Side-chain swaps in a minibinder against antitoxin HicB

This site on antitoxin HicB from Actinomycetaceae poses a problem of mixed chemistry. Methionine, leucine and aromatic side chains lie among acids, bases and exposed backbone, spread over a helix and neighbouring strands. A binder has to cover this surface while compensating any polar groups that it takes away from water.

The target sequence is: MTAKTPKTSKTQKMTNVTAHAIRENGWWVADFTCDGKEYGTQAKRLDQLVDMVKDASALMTGRPEDTFDVHIVVDMAEYISEVEKYKEAAAQARDAEAKVAAASRSAVAKLKKANLGVRDIATLMGVSPQRVSQLAHA

The starting binder, a helical protein of 64 residues, is: SPEEELLALMEEFEDNPKLYKRVEKMVQQKYEEIKAEGGDEEAIDKVFEKFIKMLEKVKEQAKQ

Structure prediction before any mutation:
């Protein structure tokens, strides 16, 4: 389980490796430099490519595999804009959810100060009485 | 031997000549490094076994 890794970040000497990946014939093909020398590897998936770069770096340098911090730079410009559009929409959705949470707590608090009962507050806000109670105890 | 196994495995990647050539250079570089450091056949075999394991991962991925 990934969570079994020691609870603390150890001060471990890490080697940064940047791998440039392109898509060729159904493979992710990577070029990278480690200790001033150029190497290459490949994988079917980008997460597997990280492991392959670590394997090759450890093999060629003699250092442990877990001392390499690999960063993949993907050369796939025609698709990156669609991924960025998705990420932006997801971020806006998370922000909107946070705003609703804050506004709903504020509304319940004000309506309770106005001596409205839970059921009237629920009707005004369009939520269940249980939800109003949860928001009042937050 | 590990050397013979590695060479046979590398020939299975004829459809990716860029990978083949890069792995071949890495193998040659590591072999010469070990020889220069006075390494014996056991040290060389261990490195070849590591290359075999690396290429077997690539081969497994081809089936996914």
């Amino acid at each position: 389980m990934t969570a079994k890794t020691p609870k603390t970040s150890k001060t471990q000497k890490m080697t940064n490796v940047t791998a440039h990946a392109i898509r060729e014939n159904g493979w992710w093909v990577a070029d990278f430099t480690c200790d001033g020398k150029e190497y290459g590897t490949q994988a079917k998936r980008l997460d597997q490519l990280v492991d392959m770069v670590k394997d090759a770096s450890a093999l060629m340098t003699g250092r442990p595999e877990d001392t390499f911090d690999v960063h993949i730079v993907v050369d796939m410009a025609e698709y990156i804009s669609e991924v960025e559009k998705y990420k932006e929409a997801a971020a806006q959705a998370r922000d909107a959810e946070a705003k609703v949470a804050a506004a709903s707590r504020s509304a319940v608090a004000k309506l309770k100060k106005a001596n409205l009962g839970v059921r009237d507050i629920a009707t005004l806000m369009g939520v269940s009485p249980q939800r109003v109670s949860q928001l009042a105890h937050a | 031997s590990p050397e013979e196994e590695l060479l046979a495995l590398m020939e299975e990647f004829e459809d990716n000549p860029k990978l083949y050539k890069r792995v071949e250079k890495m193998v040659q570089q590591k072999y010469e490094e070990i020889k220069a450091e006075g390494g014996d056949e056991e040290a060389i075999d261990k490195v070849f076994e590591k290359f075999i394991k690396m290429l077997e991962k690539v081969k497994e991925q081809a089936k996914q």

Every structure and binding outcome here comes from computational prediction, not measurement. Each mutant is compared with the parent sequence, meaning the best design at that point. All swaps are in the binder, and residues of the target are marked as such.

1. Q: How does N16D, in a binder loop, affect affinity for the target? A: Predicted affinity increases. Both asparagine and aspartate hydrogen bond to target Q42, while binder V58 loses its contact with that residue. A charged acceptor may make a stronger hydrogen bond, though the contacts alone do not explain the gain. N16D is carried forward.

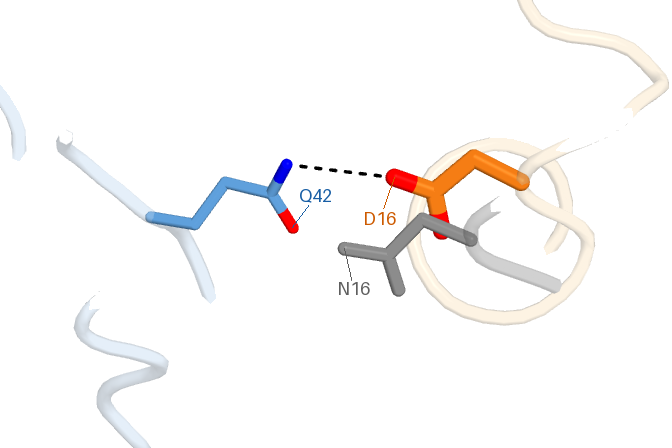
N16D is shown beside target Q42, with the old side chain in gray, the new one in orange and the target's residues in blue. Only one of the repeated predictions is pictured each time, with dashes for its possible hydrogen bonds; the text goes by what most predictions agree on, which may be fewer bonds.

2. Q: Do Q29L in helix 2 and Q64W at the binder's tail compromise recognition of the target? A: Yes, recognition is predicted to suffer. Binder Q29 hydrogen bonds to target Y39 and rests against target M60, whereas leucine only grazes them. Tryptophan gives up the hydrogen bond from Q64 to target Q48 and finds no lasting partner. Either lost bond could matter, and the parent sequence stays.

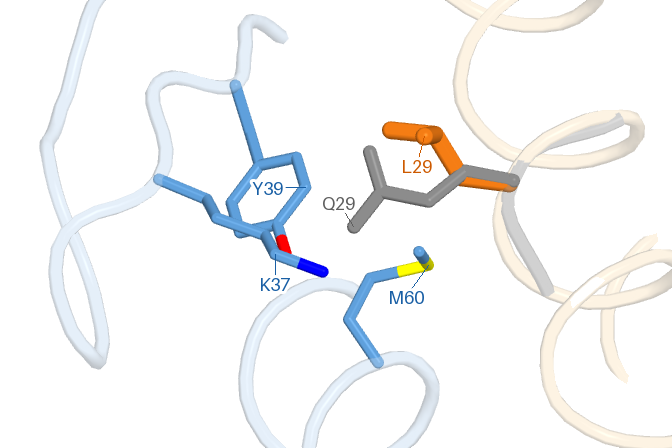
Q29L is shown with target K37, Y39 and M60.

3. Q: What does Q61R, in helix 3, do to complex formation? A: Complex formation is predicted to be strongly disfavoured. The glutamine nestles among target W27, A43, K44 and Q48 and hydrogen bonds to the backbone of target K44. With arginine, the binder cannot be placed reliably. Its broad guanidinium group may fit this niche poorly, but that is an inference. The swap is dropped.

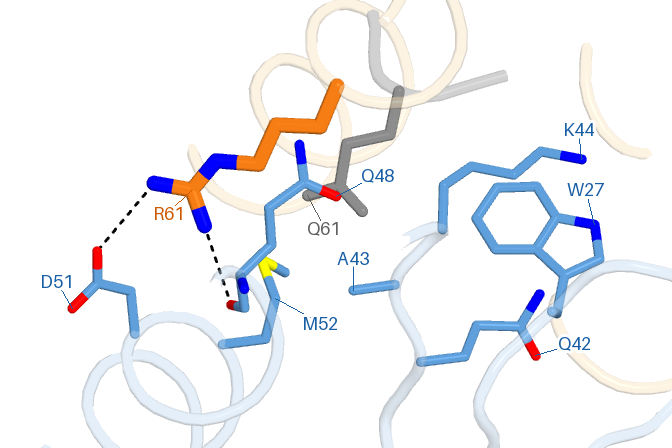
Q61R is shown among target W27, A43, K44 and Q48.

4. Q: Do M54H and Q61K, both in helix 3, improve binding, or are they a liability? A: They improve predicted binding. Binder M54 touches only target A56, while histidine also lies against target M52 and D55 and hydrogen bonds to target T41 and D55. Lysine leaves the glutamine's contacts with target W27, A43 and K44, instead running along target Q48 and M52, with a backbone-mediated hydrogen bond to the former and a salt bridge to target D51. Binder K30 loses hold of target L59. Both new side chains plausibly suit a helix that mixes acids with nonpolar surface, so neither gets sole credit. Both join the parent sequence.

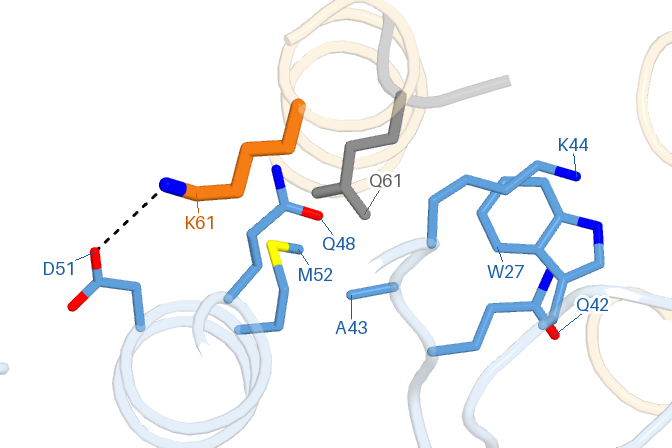
Q61K is shown with target W27, K44, Q48, D51 and M52.

5. Q: What is the effect of Q29E, in helix 2, on affinity? A: No discernible effect is predicted. In the current parent sequence, Q29 only brushes target E38, Y39 and M60. Glutamate makes a salt bridge to target K37, hydrogen bonds to target Y39 and rests on target M60. The cost of stripping water from the new charge may cancel these gains. Q29 stays.

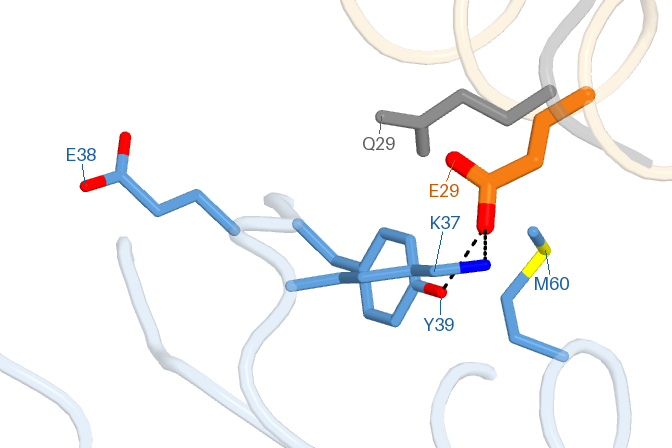
Q29E is shown near target K37, E38, Y39 and M60.

6. Q: Do R22A in helix 2 and F51G in helix 3 compromise recognition? A: Yes, modelled recognition is severely compromised. Alanine loses the arginine's salt bridge to target D31 and hardly reaches target V29 and G40. Glycine leaves nothing where the phenyl ring covers target L59 and M60, and it may also loosen the helix. This mutant cannot separate the two losses, and neither swap is kept.

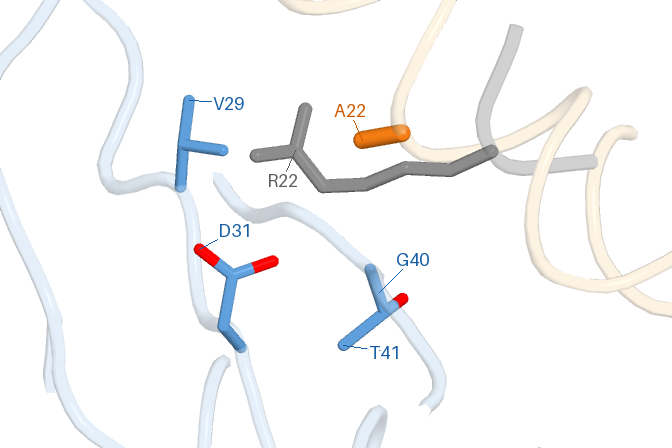
R22A is shown with target V29, D31, G40 and T41.

7. Q: How does complex formation respond to R22E? A: It is predicted to be unaffected. Glutamate replaces the salt bridge to target D31 with a close approach of like charges, but it stays against target G40 and hydrogen bonds to that residue's backbone. Binder K18 meanwhile switches its salt bridge from target E24 to target D31, which may compensate. A positive charge at position 22 therefore seems dispensable, although the parent sequence is unchanged.

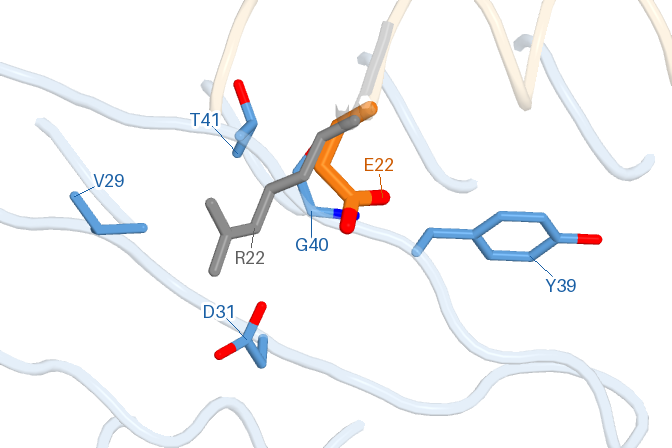
R22E is shown beside target D31, Y39 and G40.

8. Q: Does R22F improve binding, or is it a liability? A: It improves computed binding. The salt bridge to target D31 goes, and the ring lies across target D31, Y39 and G40. Glycine leaves the strand surface open, which probably suits a flat aromatic group. Nearby, binder K18 reaches target V29, binder K25 hydrogen bonds to the backbone of target E38, and binder Q29 meets target K37. R22F is carried forward.

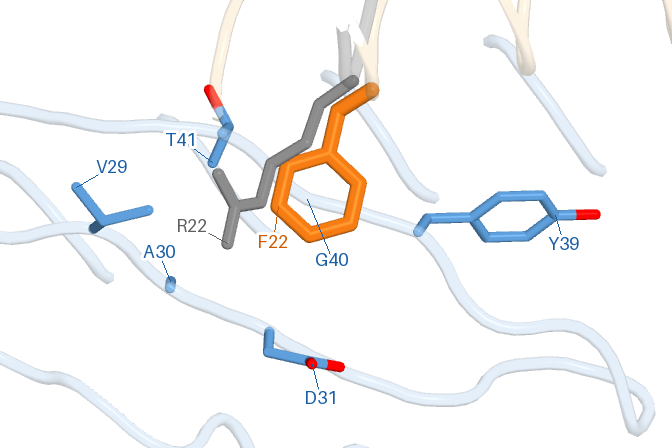
R22F is shown with target V29, D31, Y39 and G40.

9. Q: How does K57R, in helix 3, affect affinity? A: Predicted affinity is about the same. Lysine and arginine both lean on target M52 and form salt bridges with target D55 and E65. Arginine adds packing against target D55, but it appears to do essentially the same job. K57 stays.

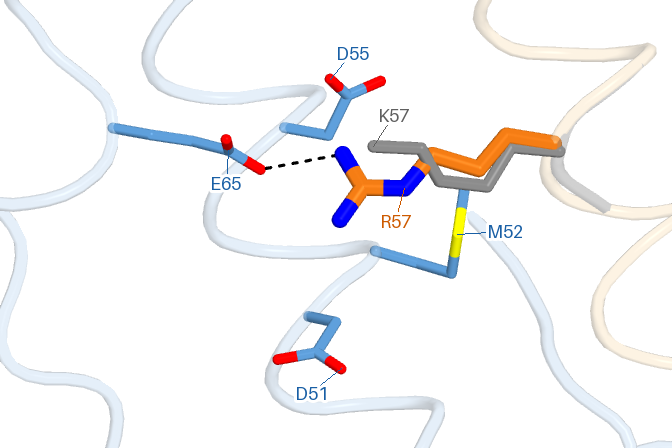
K57R is shown near target M52, D55 and E65.

10. Q: Does L19E, in helix 2, compromise recognition? A: Yes, predicted recognition is compromised. Leucine sits against target T41 and Q42, and glutamate keeps only the second contact. Binder F22 also slips from target Y39 toward target V29, and binder H54 loses its packing on target D55. A carboxylate with no positive partner is probably a poor substitute for a nonpolar group here. The swap is dropped.

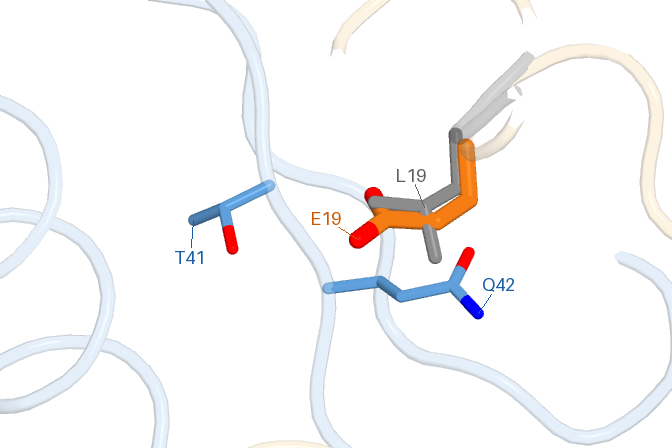
L19E is shown with target T41 and Q42.

11. Q: What does K57Q do to complex formation? A: It is predicted to leave complex formation unaffected. Glutamine keeps the lysine's contact with target M52 but loses both salt bridges, to target D55 and E65. Taken with K57R, this suggests that those charge pairs contribute little, perhaps because water competes for them. The parent sequence stands.

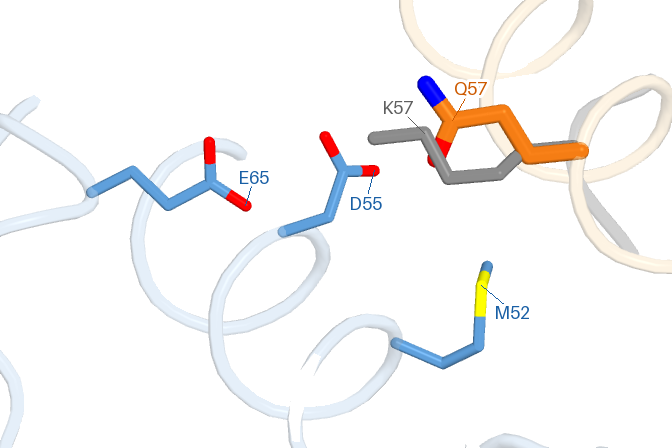
K57Q is shown beside target M52, D55 and E65.

12. Q: Do F51M and H54M, in helix 3, improve binding, or are they a liability? A: They are predicted to be a serious liability. In the parent sequence, F51 covers target L59 and M60, and binder H54 hydrogen bonds to target T41 and D55. The mutant has no dependable bound arrangement. Methionine offers neither a rigid ring nor the histidine's hydrogen bonding, so either swap could contribute. Both are dropped.

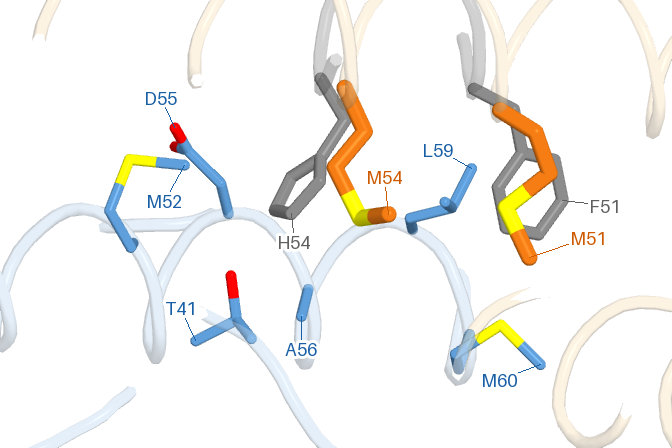
H54M and F51M are shown with target T41, D55, L59 and M60.

13. Q: What is the effect of A62V, near the end of helix 3, on affinity? A: Predicted affinity decreases. Alanine and valine both touch target W27 and K44, but the mutant loses the backbone hydrogen bond between binder Q64 and target R45. Valine is bulkier and less comfortable in a helix, so it may displace the tail without gaining a partner. A62 stays.

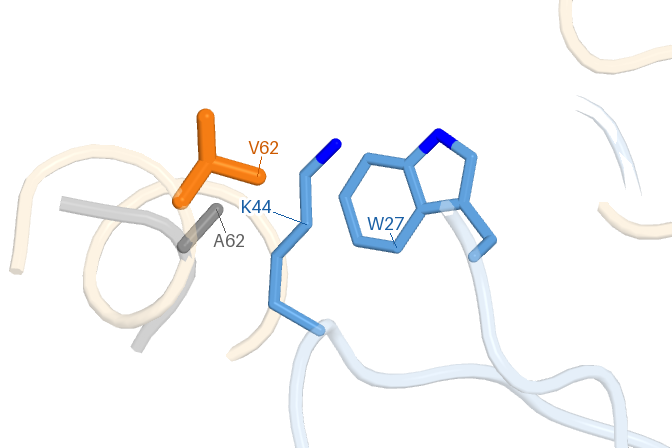
A62V is shown beside target W27 and K44.

14. Q: Does F51L compromise recognition? A: Yes, computed recognition falls sharply. Phenylalanine spans target L59 and M60, while leucine reaches only the first. New contacts from binder F13 to target W27 and from binder H54 to target L59 do not make up for it. This single swap isolates position 51 and suggests that the ring's size and shape matter beyond being nonpolar. F51 stays.

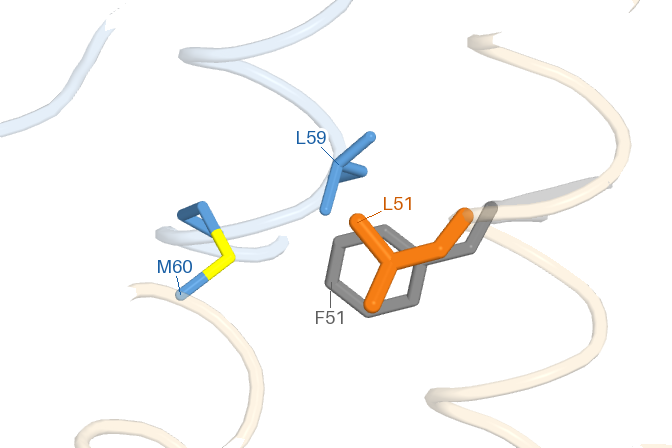
F51L is shown with target L59 and M60.

15. Q: How does complex formation respond to K18R, in helix 2? A: It is predicted to be unaffected. Both side chains lie against target E24 and V29 and pair with the acid. Arginine adds a salt bridge to target D31, but binder L19 loses target T41 and binder F22 trades target Y39 for target V29. The gains and losses may offset each other, and K18 stays.

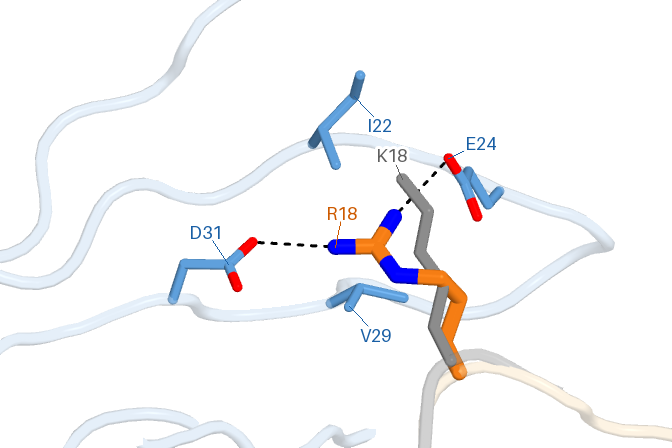
K18R is shown near target I22, E24, V29 and D31.

16. Q: Do F51M and H54D improve binding, or are they a liability? A: They are a major liability for predicted binding. No trustworthy complex emerges, so the explanation rests on the old contacts. The ring over target L59 and M60 is removed, and an acid replaces the histidine that hydrogen bonds to target D55. Charge repulsion may compound the loss of packing. Neither swap is kept.

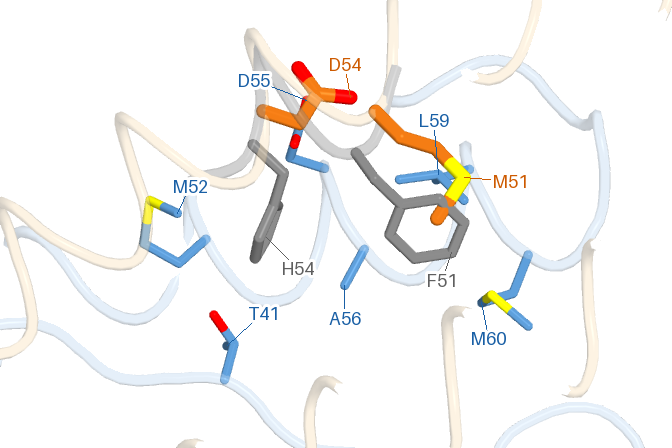
H54D and F51M are shown near target T41, D55, L59 and M60, with the mutant laid onto the parent sequence's pose.

17. Q: How does K50R, in helix 3, affect affinity? A: No discernible change is predicted. Arginine keeps the lysine's contact with target L59 and adds both a salt bridge to target D55 and a hydrogen bond to its backbone. Ordering a long, well-hydrated side chain may cost as much as these bonds return. K50 stays.

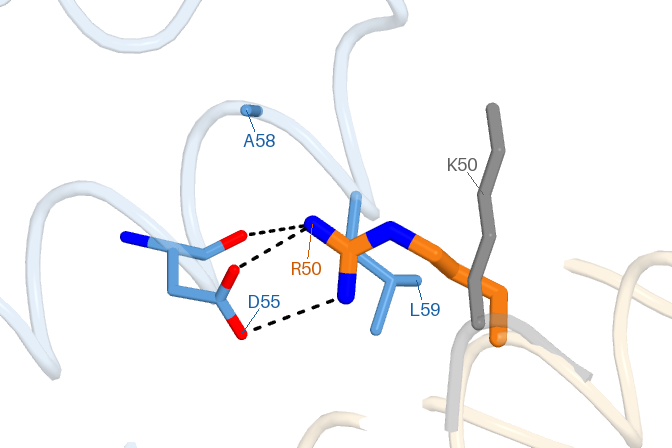
K50R is shown with target D55, A58 and L59.

18. Q: Do F22Y and K61H compromise recognition? A: No, modelled recognition is unaffected. Tyrosine keeps a ring on target Y39 and G40 but loses target D31. Histidine stays against target Q48 and M52, without the lysine's hydrogen bond or its salt bridge to target D51. Binder Q64 shifts its hydrogen bond from target R45 to target Q48. The retained packing may suffice, though opposing effects could also cancel. The parent sequence stands.

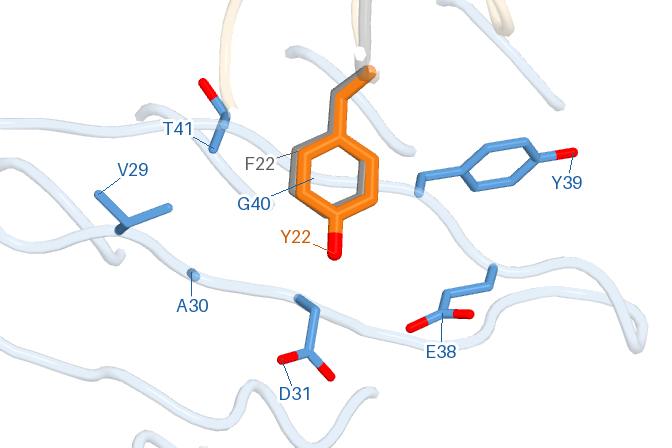
F22Y is shown beside target D31, Y39 and G40.

19. Q: What do L19S and F51I do to complex formation? A: Complex formation is predicted to be strongly disfavoured. The mutant cannot be positioned with confidence, so its contacts are unknown. Serine is probably too small to replace leucine against target T41 and Q42, and isoleucine lacks the ring that spans target L59 and M60. The F51L result makes position 51 a likely contributor, without clearing L19S. Both swaps are dropped.

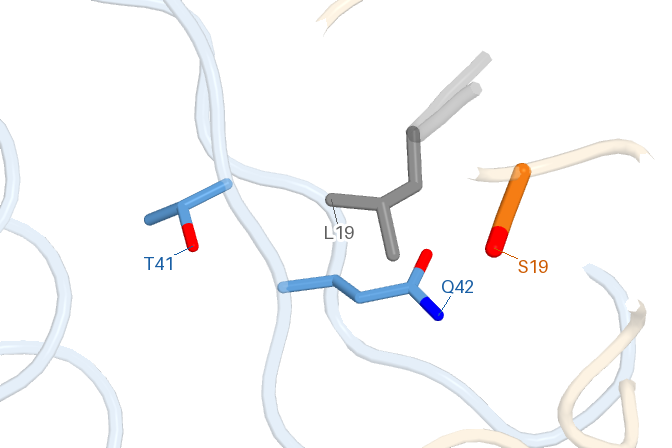
L19S is shown near target T41 and Q42, with the mutant laid onto the parent sequence's pose.

The best design overall carries N16D, R22F, M54H and Q61K. It is predicted to bind far better than the starting binder, and its interface is modelled with confidence.

Its sequence is: SPEEELLALMEEFEDDPKLYKFVEKMVQQKYEEIKAEGGDEEAIDKVFEKFIKHLEKVKEKAKQ

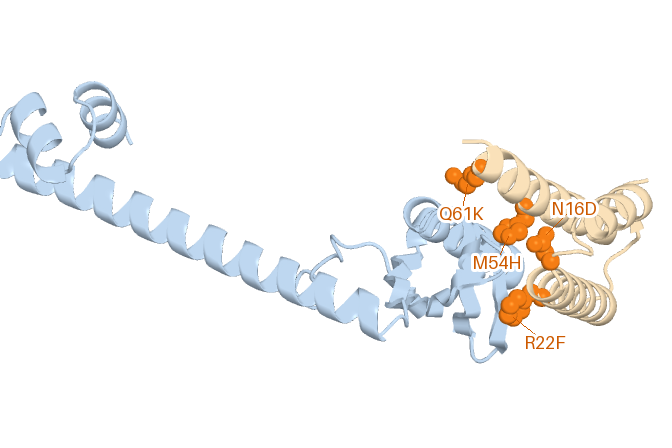
The whole final complex is shown with the target in pale blue, the binder in pale orange and the side chains that differ from the start as orange spheres.

Against this target, the predictions favour two aromatic anchors. Binder F51 covers target L59 and M60, alongside binder M26 on target Y39 and M60, and every mutant that replaces F51 fares far worse. A second ring at binder position 22 lies over target Y39 and G40, where phenylalanine outperforms arginine and tyrosine appears tolerated.

Along the target helix, the predictions favour binder H54 and K61 as a pair, combining packing on target M52 with polar bonds to target T41, D51 and D55. They also prefer aspartate to asparagine at binder position 16, nonpolar leucine at 19 and a small alanine at 62. Salt bridges added at binder positions 18, 29 and 50, or removed at 57, make little predicted difference.

The binder changes to avoid, on these predictions, are losing the ring at 51, placing an acid at 19, arginine at 61 or valine at 62, and replacing the glutamines at 29 and 64 together with nonpolar side chains.